Notebook: substitutions in a three-helix minibinder against a bacterial N-acetyltransferase

The target is [ribosomal protein bS18]-alanine N-acetyltransferase from Cyanophyceae, and the sequence used may be one domain of it: MSLTTIKLQPLTEKHLSEVIELDQICFGGLWSLDGYKREIESPNSTLLIITTDIKNEEKIIGLGCFWAIVEEAHVTILAIHPDFQRQGLGKMLLEELLTQAKEKGLERATLEVSEHNQSAIALYEKFGFALAGRRKKYYQATGADALIFWKKLT

The binder is a 64-residue minibinder, and its starting sequence is: MSLFERFKGLSKEELRTYFDRRVMRFAGELAKQYGLTDEQEEEIEELLIEFAEEFIEEFMKEQQ

Predicted starting complex, target first:
């Protein structure tokens, strides 16, 4: 698979059918079509995709989102298509989300991650996130705890 | 702008997320500082979440 045509851009309405497919692949259906439509129009949401061209068609291979809540960026989604993982795309996406959070004047970022997702934890720690809390047995299917991370942006 | 003014325009879900992550951080700091057990930390979290939910419900009624 070629990555020579990687683009990082906002999610727009033309992308809705494909982002639903990615959502199904990564999460089993986290947000509905109407949910994505609302997020595209929300002034509090920063909603980004990573795309690449495959067979002359634009394909969505990454999805990232934060909500600007008061002075905080609450990262709600950071997902890379399974076939495109381990190629630095998660790092690229997180870096852009944090850059845009800083540009909006937000003072802190926070996110949740499964205690079992060691690659994501390592990524977040590399970006200066620190563990600050834990939700016991948050993920019902696995019984895994959710780790709560925080980072200062200023 | 006051904190109350910053809450205006937030959805119920956004308010819940704001309070939830702050509650988890605050309870974790208390547990660390005072040597609380996991059970004590969870009890504090539940109480604070219940308080936040009552606030959110009352705040959202006043926004209608």
């Amino acid at each position: 698979m070629s990555l020579t045509t990687i683009k990082l851009q906002p999610l727009t309405e033309k992308h809705l059918s494909e982002v639903i497919e990615l959502d199904q692949i990564c999460f089993g259906g986290l947000w509905s079509l109407d949910g994505y439509k609302r997020e595209i129009e929300s002034p509090n949401s920063t909603l980004l995709i990573i795309t690449t061209d495959i067979k002359n068609e634009e394909k969505i291979i990454g999805l990232g989102c934060f909500w600007a809540i008061v002075e905080e960026a609450h990262v709600t989604i950071l997902a890379i298509h399974p076939d495109f993982q381990r190629q630095g795309l998660g790092k690229m996406l997180l870096e852009e989300l944090l850059t845009q959070a800083k540009e909006k004047g937000l003072e802190r970022a926070t996110l949740e991650v499964s205690e079992h997702n060691q690659s994501a934890i390592a990524l977040y720690e590399k970006f200066g996130f620190a563990l600050a809390g834990r939700r016991k047995k948050y993920y019902q299917a696995t019984g895994a705890d959710a780790l709560i991370f925080w980072k200062k942006l200023t | 702008m006051s904190l109350f003014e910053r809450f205006k325009g937030l959805s119920k879900e956004e308010l819940r997320t704001y309070f939830d992550r702050r509650v988890m951080r605050f309870a974790g700091e208390l547990a660390k500082q005072y040597g609380l057990t996991d059970e004590q930390e969870e009890e504090i979290e539940e109480l604070l979440i219940e308080f936040a939910e009552e606030f959110i419900e009352e705040f959202m009624k006043e926004q209608q």

Everything said here about structure and binding comes from computed predictions, not from measurements.

The first mutant carries Y18F, on helix 2 of the binder. Predicted affinity stays about level, so the working design keeps Tyr18. That tyrosine lies against Ile69, Val70 and Glu72 of the target. Phe18 still covers Ile69 and Val70 but loses Glu72, and binder residue Arg6 loses its salt bridge with target Glu71. Since the aromatic ring remains and only the hydroxyl goes, the ring probably does most of the work here.

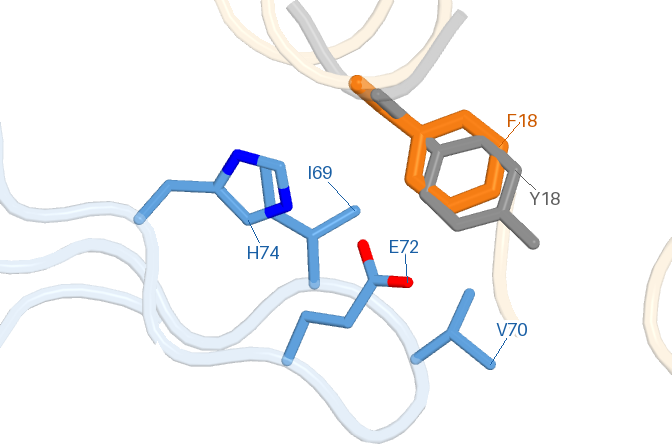
Y18F in close-up, with the old side chain in gray, the new one in orange, and target residues Ile69, Val70, Glu72 and His74 in blue. Here and below, any dashes link polar atoms that lie close in one sampled model; the text follows the consensus of the predictions, so the two can differ.

Next comes E14I, one turn earlier on helix 2. The mutant is predicted to bind about as well as its parent, and Glu14 stays. Glu14 hydrogen-bonds to target Asn44 and touches Trp67. Ile14 gives up the hydrogen bond, keeps Trp67 and reaches Ile69, while the binder's Leu10 loses its own contact with Ile69. A greasy contact seems to have replaced a polar one at no net profit.

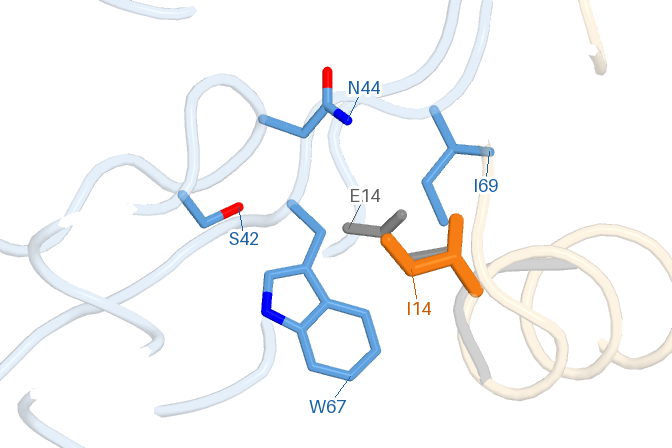
E14I in close-up, with target residues Ser42, Asn44, Trp67 and Ile69.

Two substitutions on helix 2 are made together in the next mutant, Y18W and M24V. Predicted binding is essentially unchanged, and neither is carried forward. Trp18 holds Ile69 and Val70 but not Glu72, much as Phe18 did. Met24 rests on target Arg135 and Ile148; Val24 keeps both and adds Gly133. Nearby, the binder's Arg21 gains contacts with Thr110 and Trp150, while Arg25 loses Ala132. With both changes present, the result can't say whether either one alone helps or hurts.

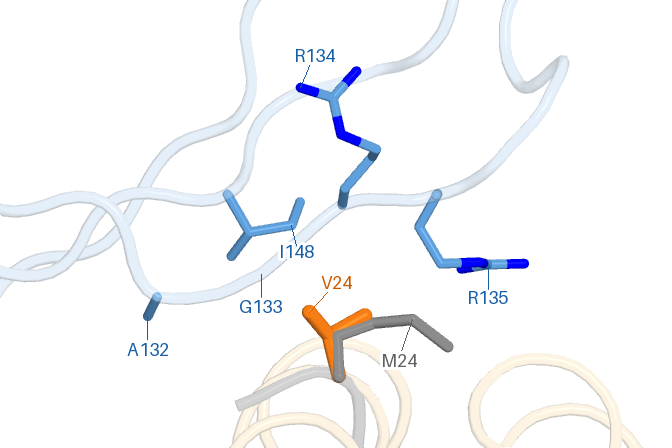
M24V in close-up, with target residues Ala132, Gly133, Arg134, Arg135 and Ile148.

L3V shortens a side chain near the start of helix 1. Predicted affinity does not move, and Leu3 is retained. Leu3 touches only Val70 of the target, whereas Val3 has no reliably predicted position. A single contact at the edge of the interface may simply be worth little.

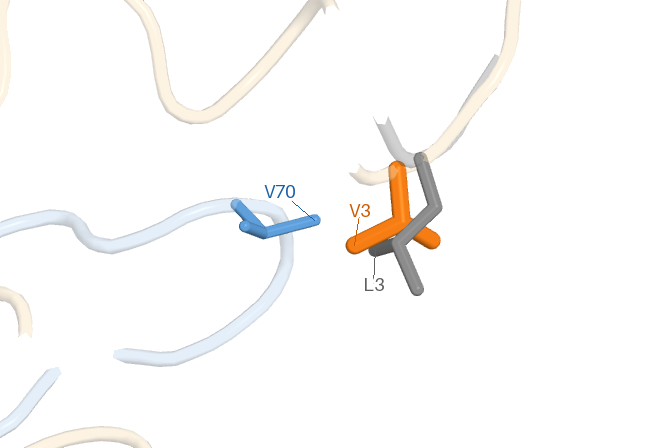
L3V in close-up, with target residue Val70.

L10Y changes the loop between helices 1 and 2. This mutant is a better predicted binder, and Tyr10 enters the working design. Leu10 met only Ile69. Tyr10 lies against Asn44, Ile69 and Val70 of the target, and its side chain hydrogen-bonds to the backbone of Val70. The likely reason is size: a broad aromatic ring covers more of this patch than leucine can.

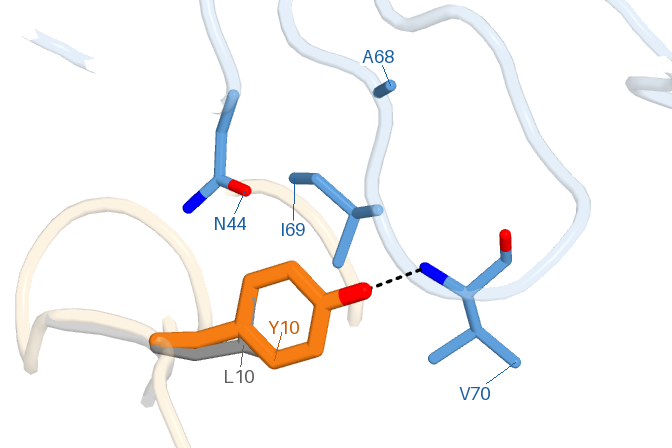
L10Y in close-up, with target residues Asn44, Ala68, Ile69 and Val70.

R22A, on helix 2, removes a charged side chain. Predicted binding holds steady, and Arg22 remains. Arg22 forms a salt bridge with target Glu72 and touches Trp150, but it also sits near Arg108, which has the same charge. Ala22 makes no steady contact with the target. Losing an attraction and a repulsion together could explain the flat result.

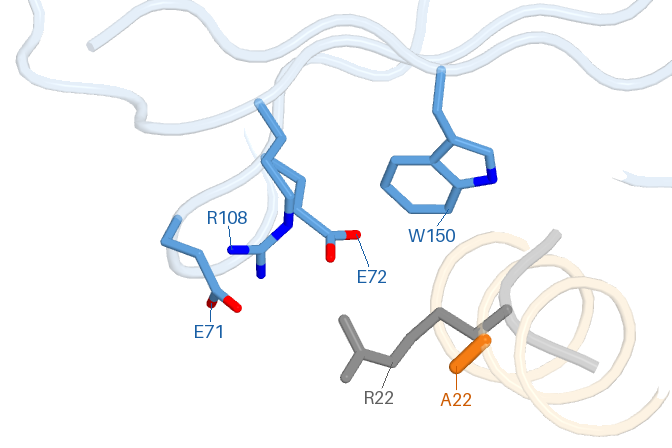
R22A in close-up, with target residues Glu71, Glu72, Arg108 and Trp150.

Y10I returns to the loop and replaces the new tyrosine. Predicted affinity falls, so Tyr10 stays. The contacts with Asn44, Ile69 and Val70 and the hydrogen bond to the Val70 backbone all go, and Ile10 has no dependable predicted placement. Isoleucine is hydrophobic too, which suggests that hydrophobicity alone is not enough here and that the ring matters.

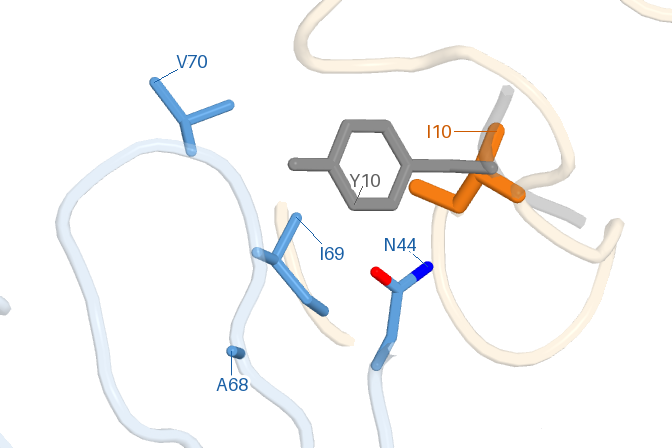
Y10I in close-up, with target residues Asn44, Ala68, Ile69 and Val70.

R25K, on helix 2, swaps one positive side chain for another. The prediction shows no real difference, and Arg25 is kept. Arg25 touches target Ala132 and Trp150; Lys25 touches Trp150 alone. The charge is preserved and the contact with the tryptophan survives, which fits the small effect.

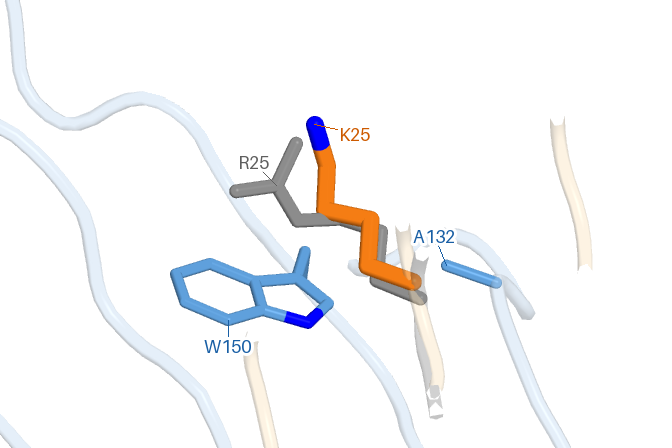
R25K in close-up, with target residues Ala132 and Trp150.

E42K reverses a charge on helix 3. It leaves predicted binding where it was, and Glu42 is not replaced. Glu42 makes only slight contact with target Lys136, and Lys42 makes no steady contact at all. Putting like charge beside a lysine would usually be unwelcome, but this position appears too loosely engaged for it to show.

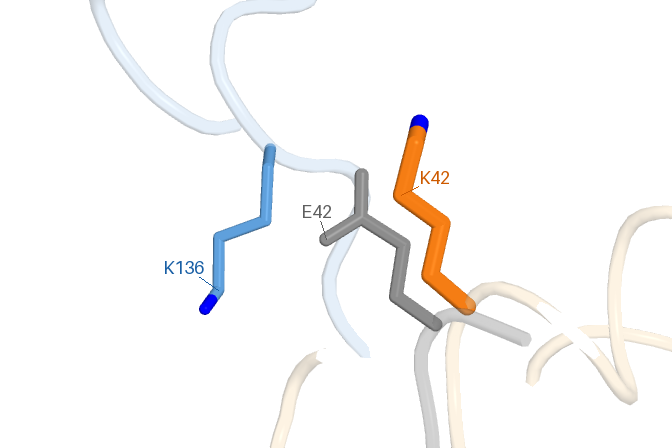
E42K in close-up, with target residue Lys136.

R21H, in the middle of helix 2, brings a predicted gain, and His21 joins the working design. In the parent, Arg21 touches His74, Thr110, Leu111 and Ile148 of the target, and its side chain hydrogen-bonds to the backbone of Val75 and Thr110. His21 keeps all four of those neighbors, adds Trp150 and hydrogen-bonds to Thr110. A smaller, aromatic and still polar side chain may suit this mixed, crowded pocket better than a long charged one.

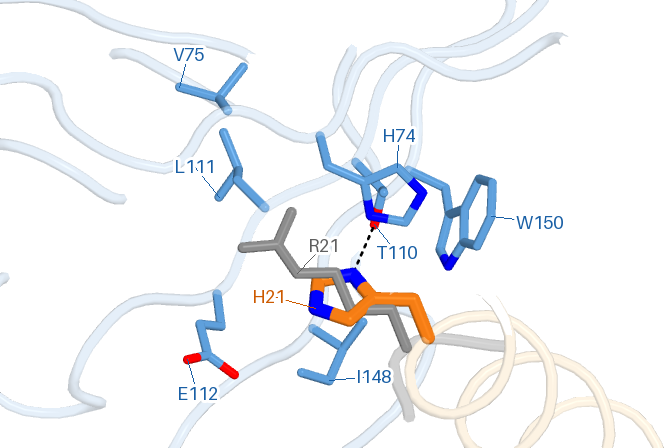
R21H in close-up, with target residues His74, Val75, Thr110, Leu111, Glu112, Ile148 and Trp150.

R25K is tried again, now with His21 alongside. Predicted affinity is once more about the same, and Arg25 stays. Lys25 this time keeps both Ala132 and Trp150, and the like charge that Arg25 places near target Arg108 is no longer noted. Relief from that repulsion, if real, is too small to register by itself.

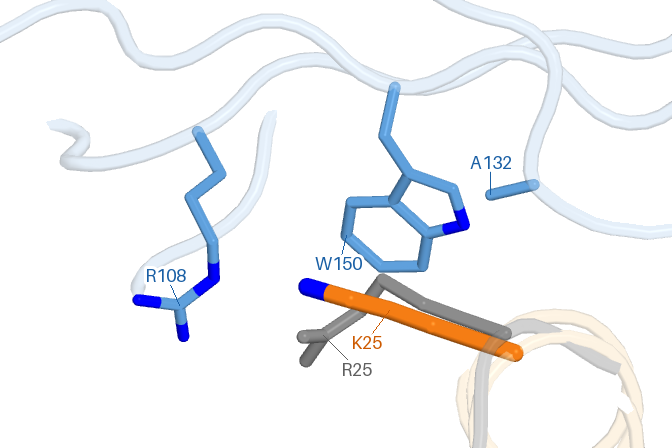
R25K in close-up beside His21, with target residues Arg108, Ala132 and Trp150.

G28Q puts a side chain where helix 2 had none. The mutant matches the working design in predicted binding, and Gly28 is left alone. Gly28 only grazes target Ala132. Gln28 lies against Ala132, and its side chain hydrogen-bonds to the backbone of Gly133. Meanwhile the binder's Arg22 loses Trp150 and Arg25 loses Ala132, so the new contacts may be paid for by the old ones.

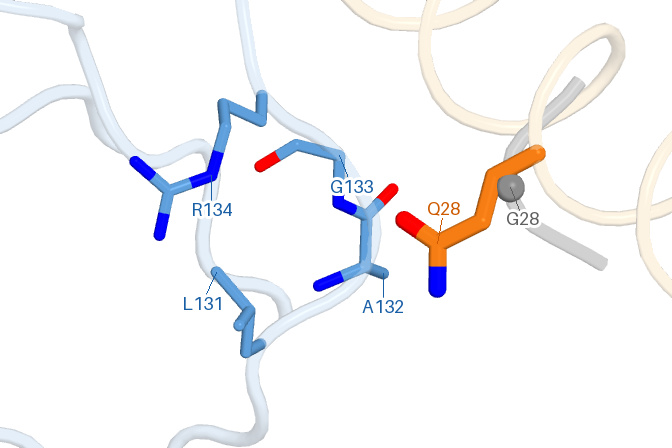
G28Q in close-up, with target residues Leu131, Ala132, Gly133 and Arg134.

Y10F tests the loop position with the ring kept and the hydroxyl removed. There is no clear predicted change, and Tyr10 is retained. Phe10 still meets Asn44, Ile69 and Val70 but lacks the hydrogen bond to the Val70 backbone. That bond therefore seems to add little beyond what the ring provides.

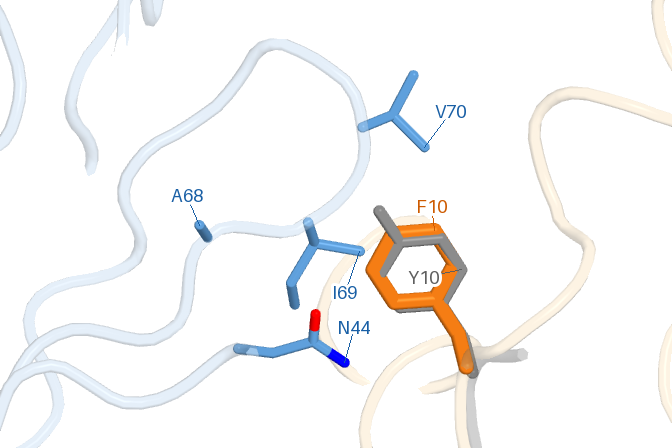
Y10F in close-up, with target residues Asn44, Ala68, Ile69 and Val70.

M24V and R25K are combined in the next mutant. Predicted binding is stronger, and both substitutions are carried forward. Val24 holds Arg135 and Ile148 of the target and adds Gly133; Lys25 keeps Ala132 and Trp150. The binder's His21 also gains a hydrogen bond to Glu112. R25K alone made no difference in this same background, and M24V alone is untested, so the gain may come from the valine or from the pair.

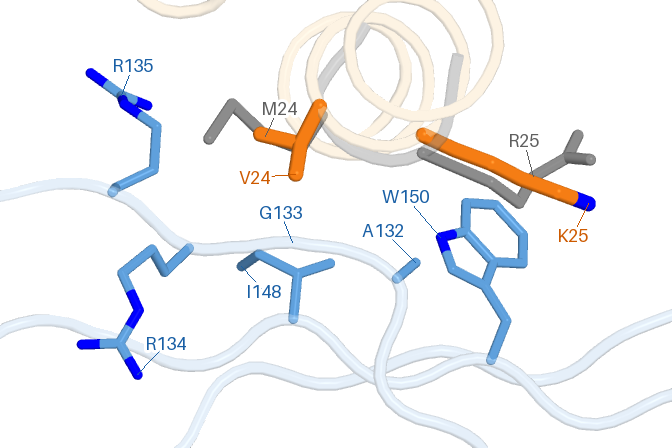
M24V and R25K in close-up, with target residues Ala132, Gly133, Arg134, Arg135, Ile148 and Trp150.

E45Q, on helix 3, neutralizes an acidic side chain. It is predicted to bind better, and Gln45 is adopted. Glu45 only skims target Arg134 and Arg135. Gln45 hydrogen-bonds through its side chain to the backbone of Arg134, and the binder's Val24 now touches Arg134 as well. A definite polar contact is apparently worth more here than a negative charge loosely near two arginines.

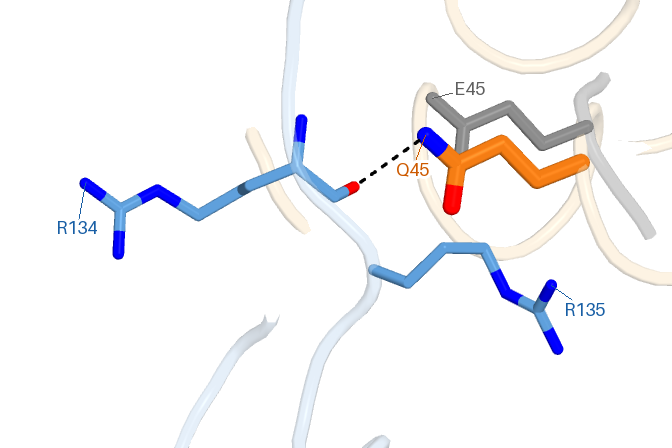
E45Q in close-up, with target residues Arg134 and Arg135.

D20M on helix 2 and I49L on helix 3 are made together. Predicted affinity rises, and both enter the working design. Asp20 forms a salt bridge with target Arg135. Met20 gives that up but lies against Arg135, Tyr138 and Ile148, while Leu49 touches Arg135 just as Ile49 did. The binder's Glu46 picks up a salt bridge with Arg135, which may soften the loss. The larger change in contacts is at position 20, but the two substitutions were not separated.

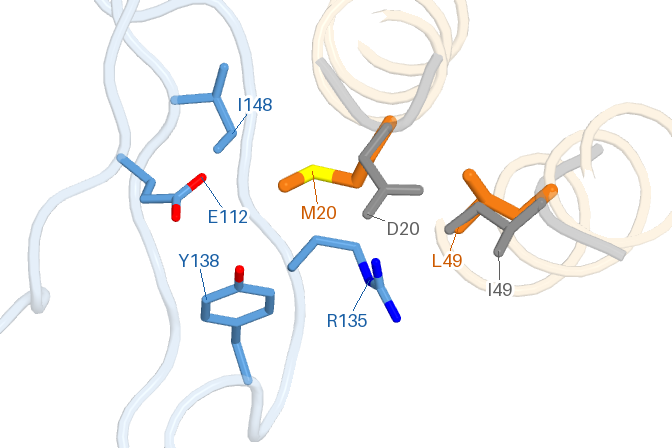
D20M and I49L in close-up, with target residues Glu112, Arg135, Tyr138 and Ile148.

This mutant is the best of the series, with predicted binding far stronger than that of the starting design. It carries L10Y, R21H, M24V, R25K, E45Q, D20M and I49L: MSLFERFKGYSKEELRTYFMHRVVKFAGELAKQYGLTDEQEEEIQELLLEFAEEFIEEFMKEQQ

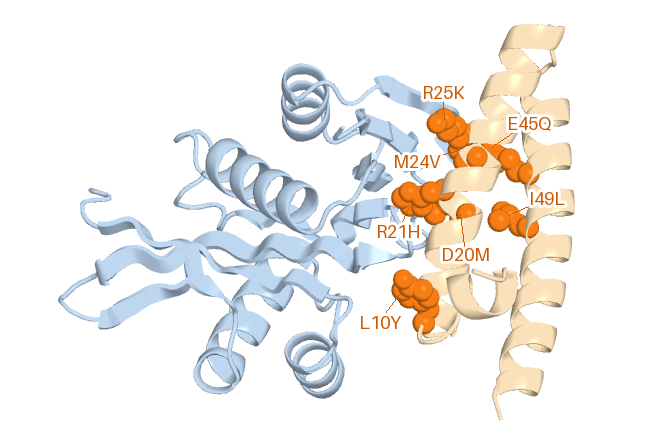
The whole complex, with the target in pale blue, the binder in pale orange, and the side chains that differ from the start as orange spheres.

Taken together, the predictions favor a binder that lays helix 2 and the loop before it across the target's exposed strands, with helix 3 supporting one end. Position 10 faces Asn44, Ile69 and Val70 and calls for an aromatic ring: tyrosine and phenylalanine do about equally well, while leucine and isoleucine do worse. Position 18, over Ile69 and Val70, accepts any of the three large aromatics. Position 21, among His74, Thr110, Leu111, Ile148 and Trp150, favors histidine over arginine.

Around Arg135 and Ile148, hydrophobic side chains look useful at positions 20 and 24, though each gain there came with a second substitution. Position 25 takes lysine or arginine, both of which can rest on Trp150. At position 45, a neutral glutamine that can reach the Arg134 backbone is favored over glutamate.

What to avoid is a small or branched aliphatic side chain at position 10, and the assumption that every added contact or salt bridge pays. Filling position 28 brought new contacts but no predicted gain, and removing the charge at position 22 cost nothing noticeable. Positions 3 and 42, at the edges, also tolerated their changes, so the predictions point to the center of helix 2, its preceding loop and the Arg134–Arg135 stretch as the better places to spend effort.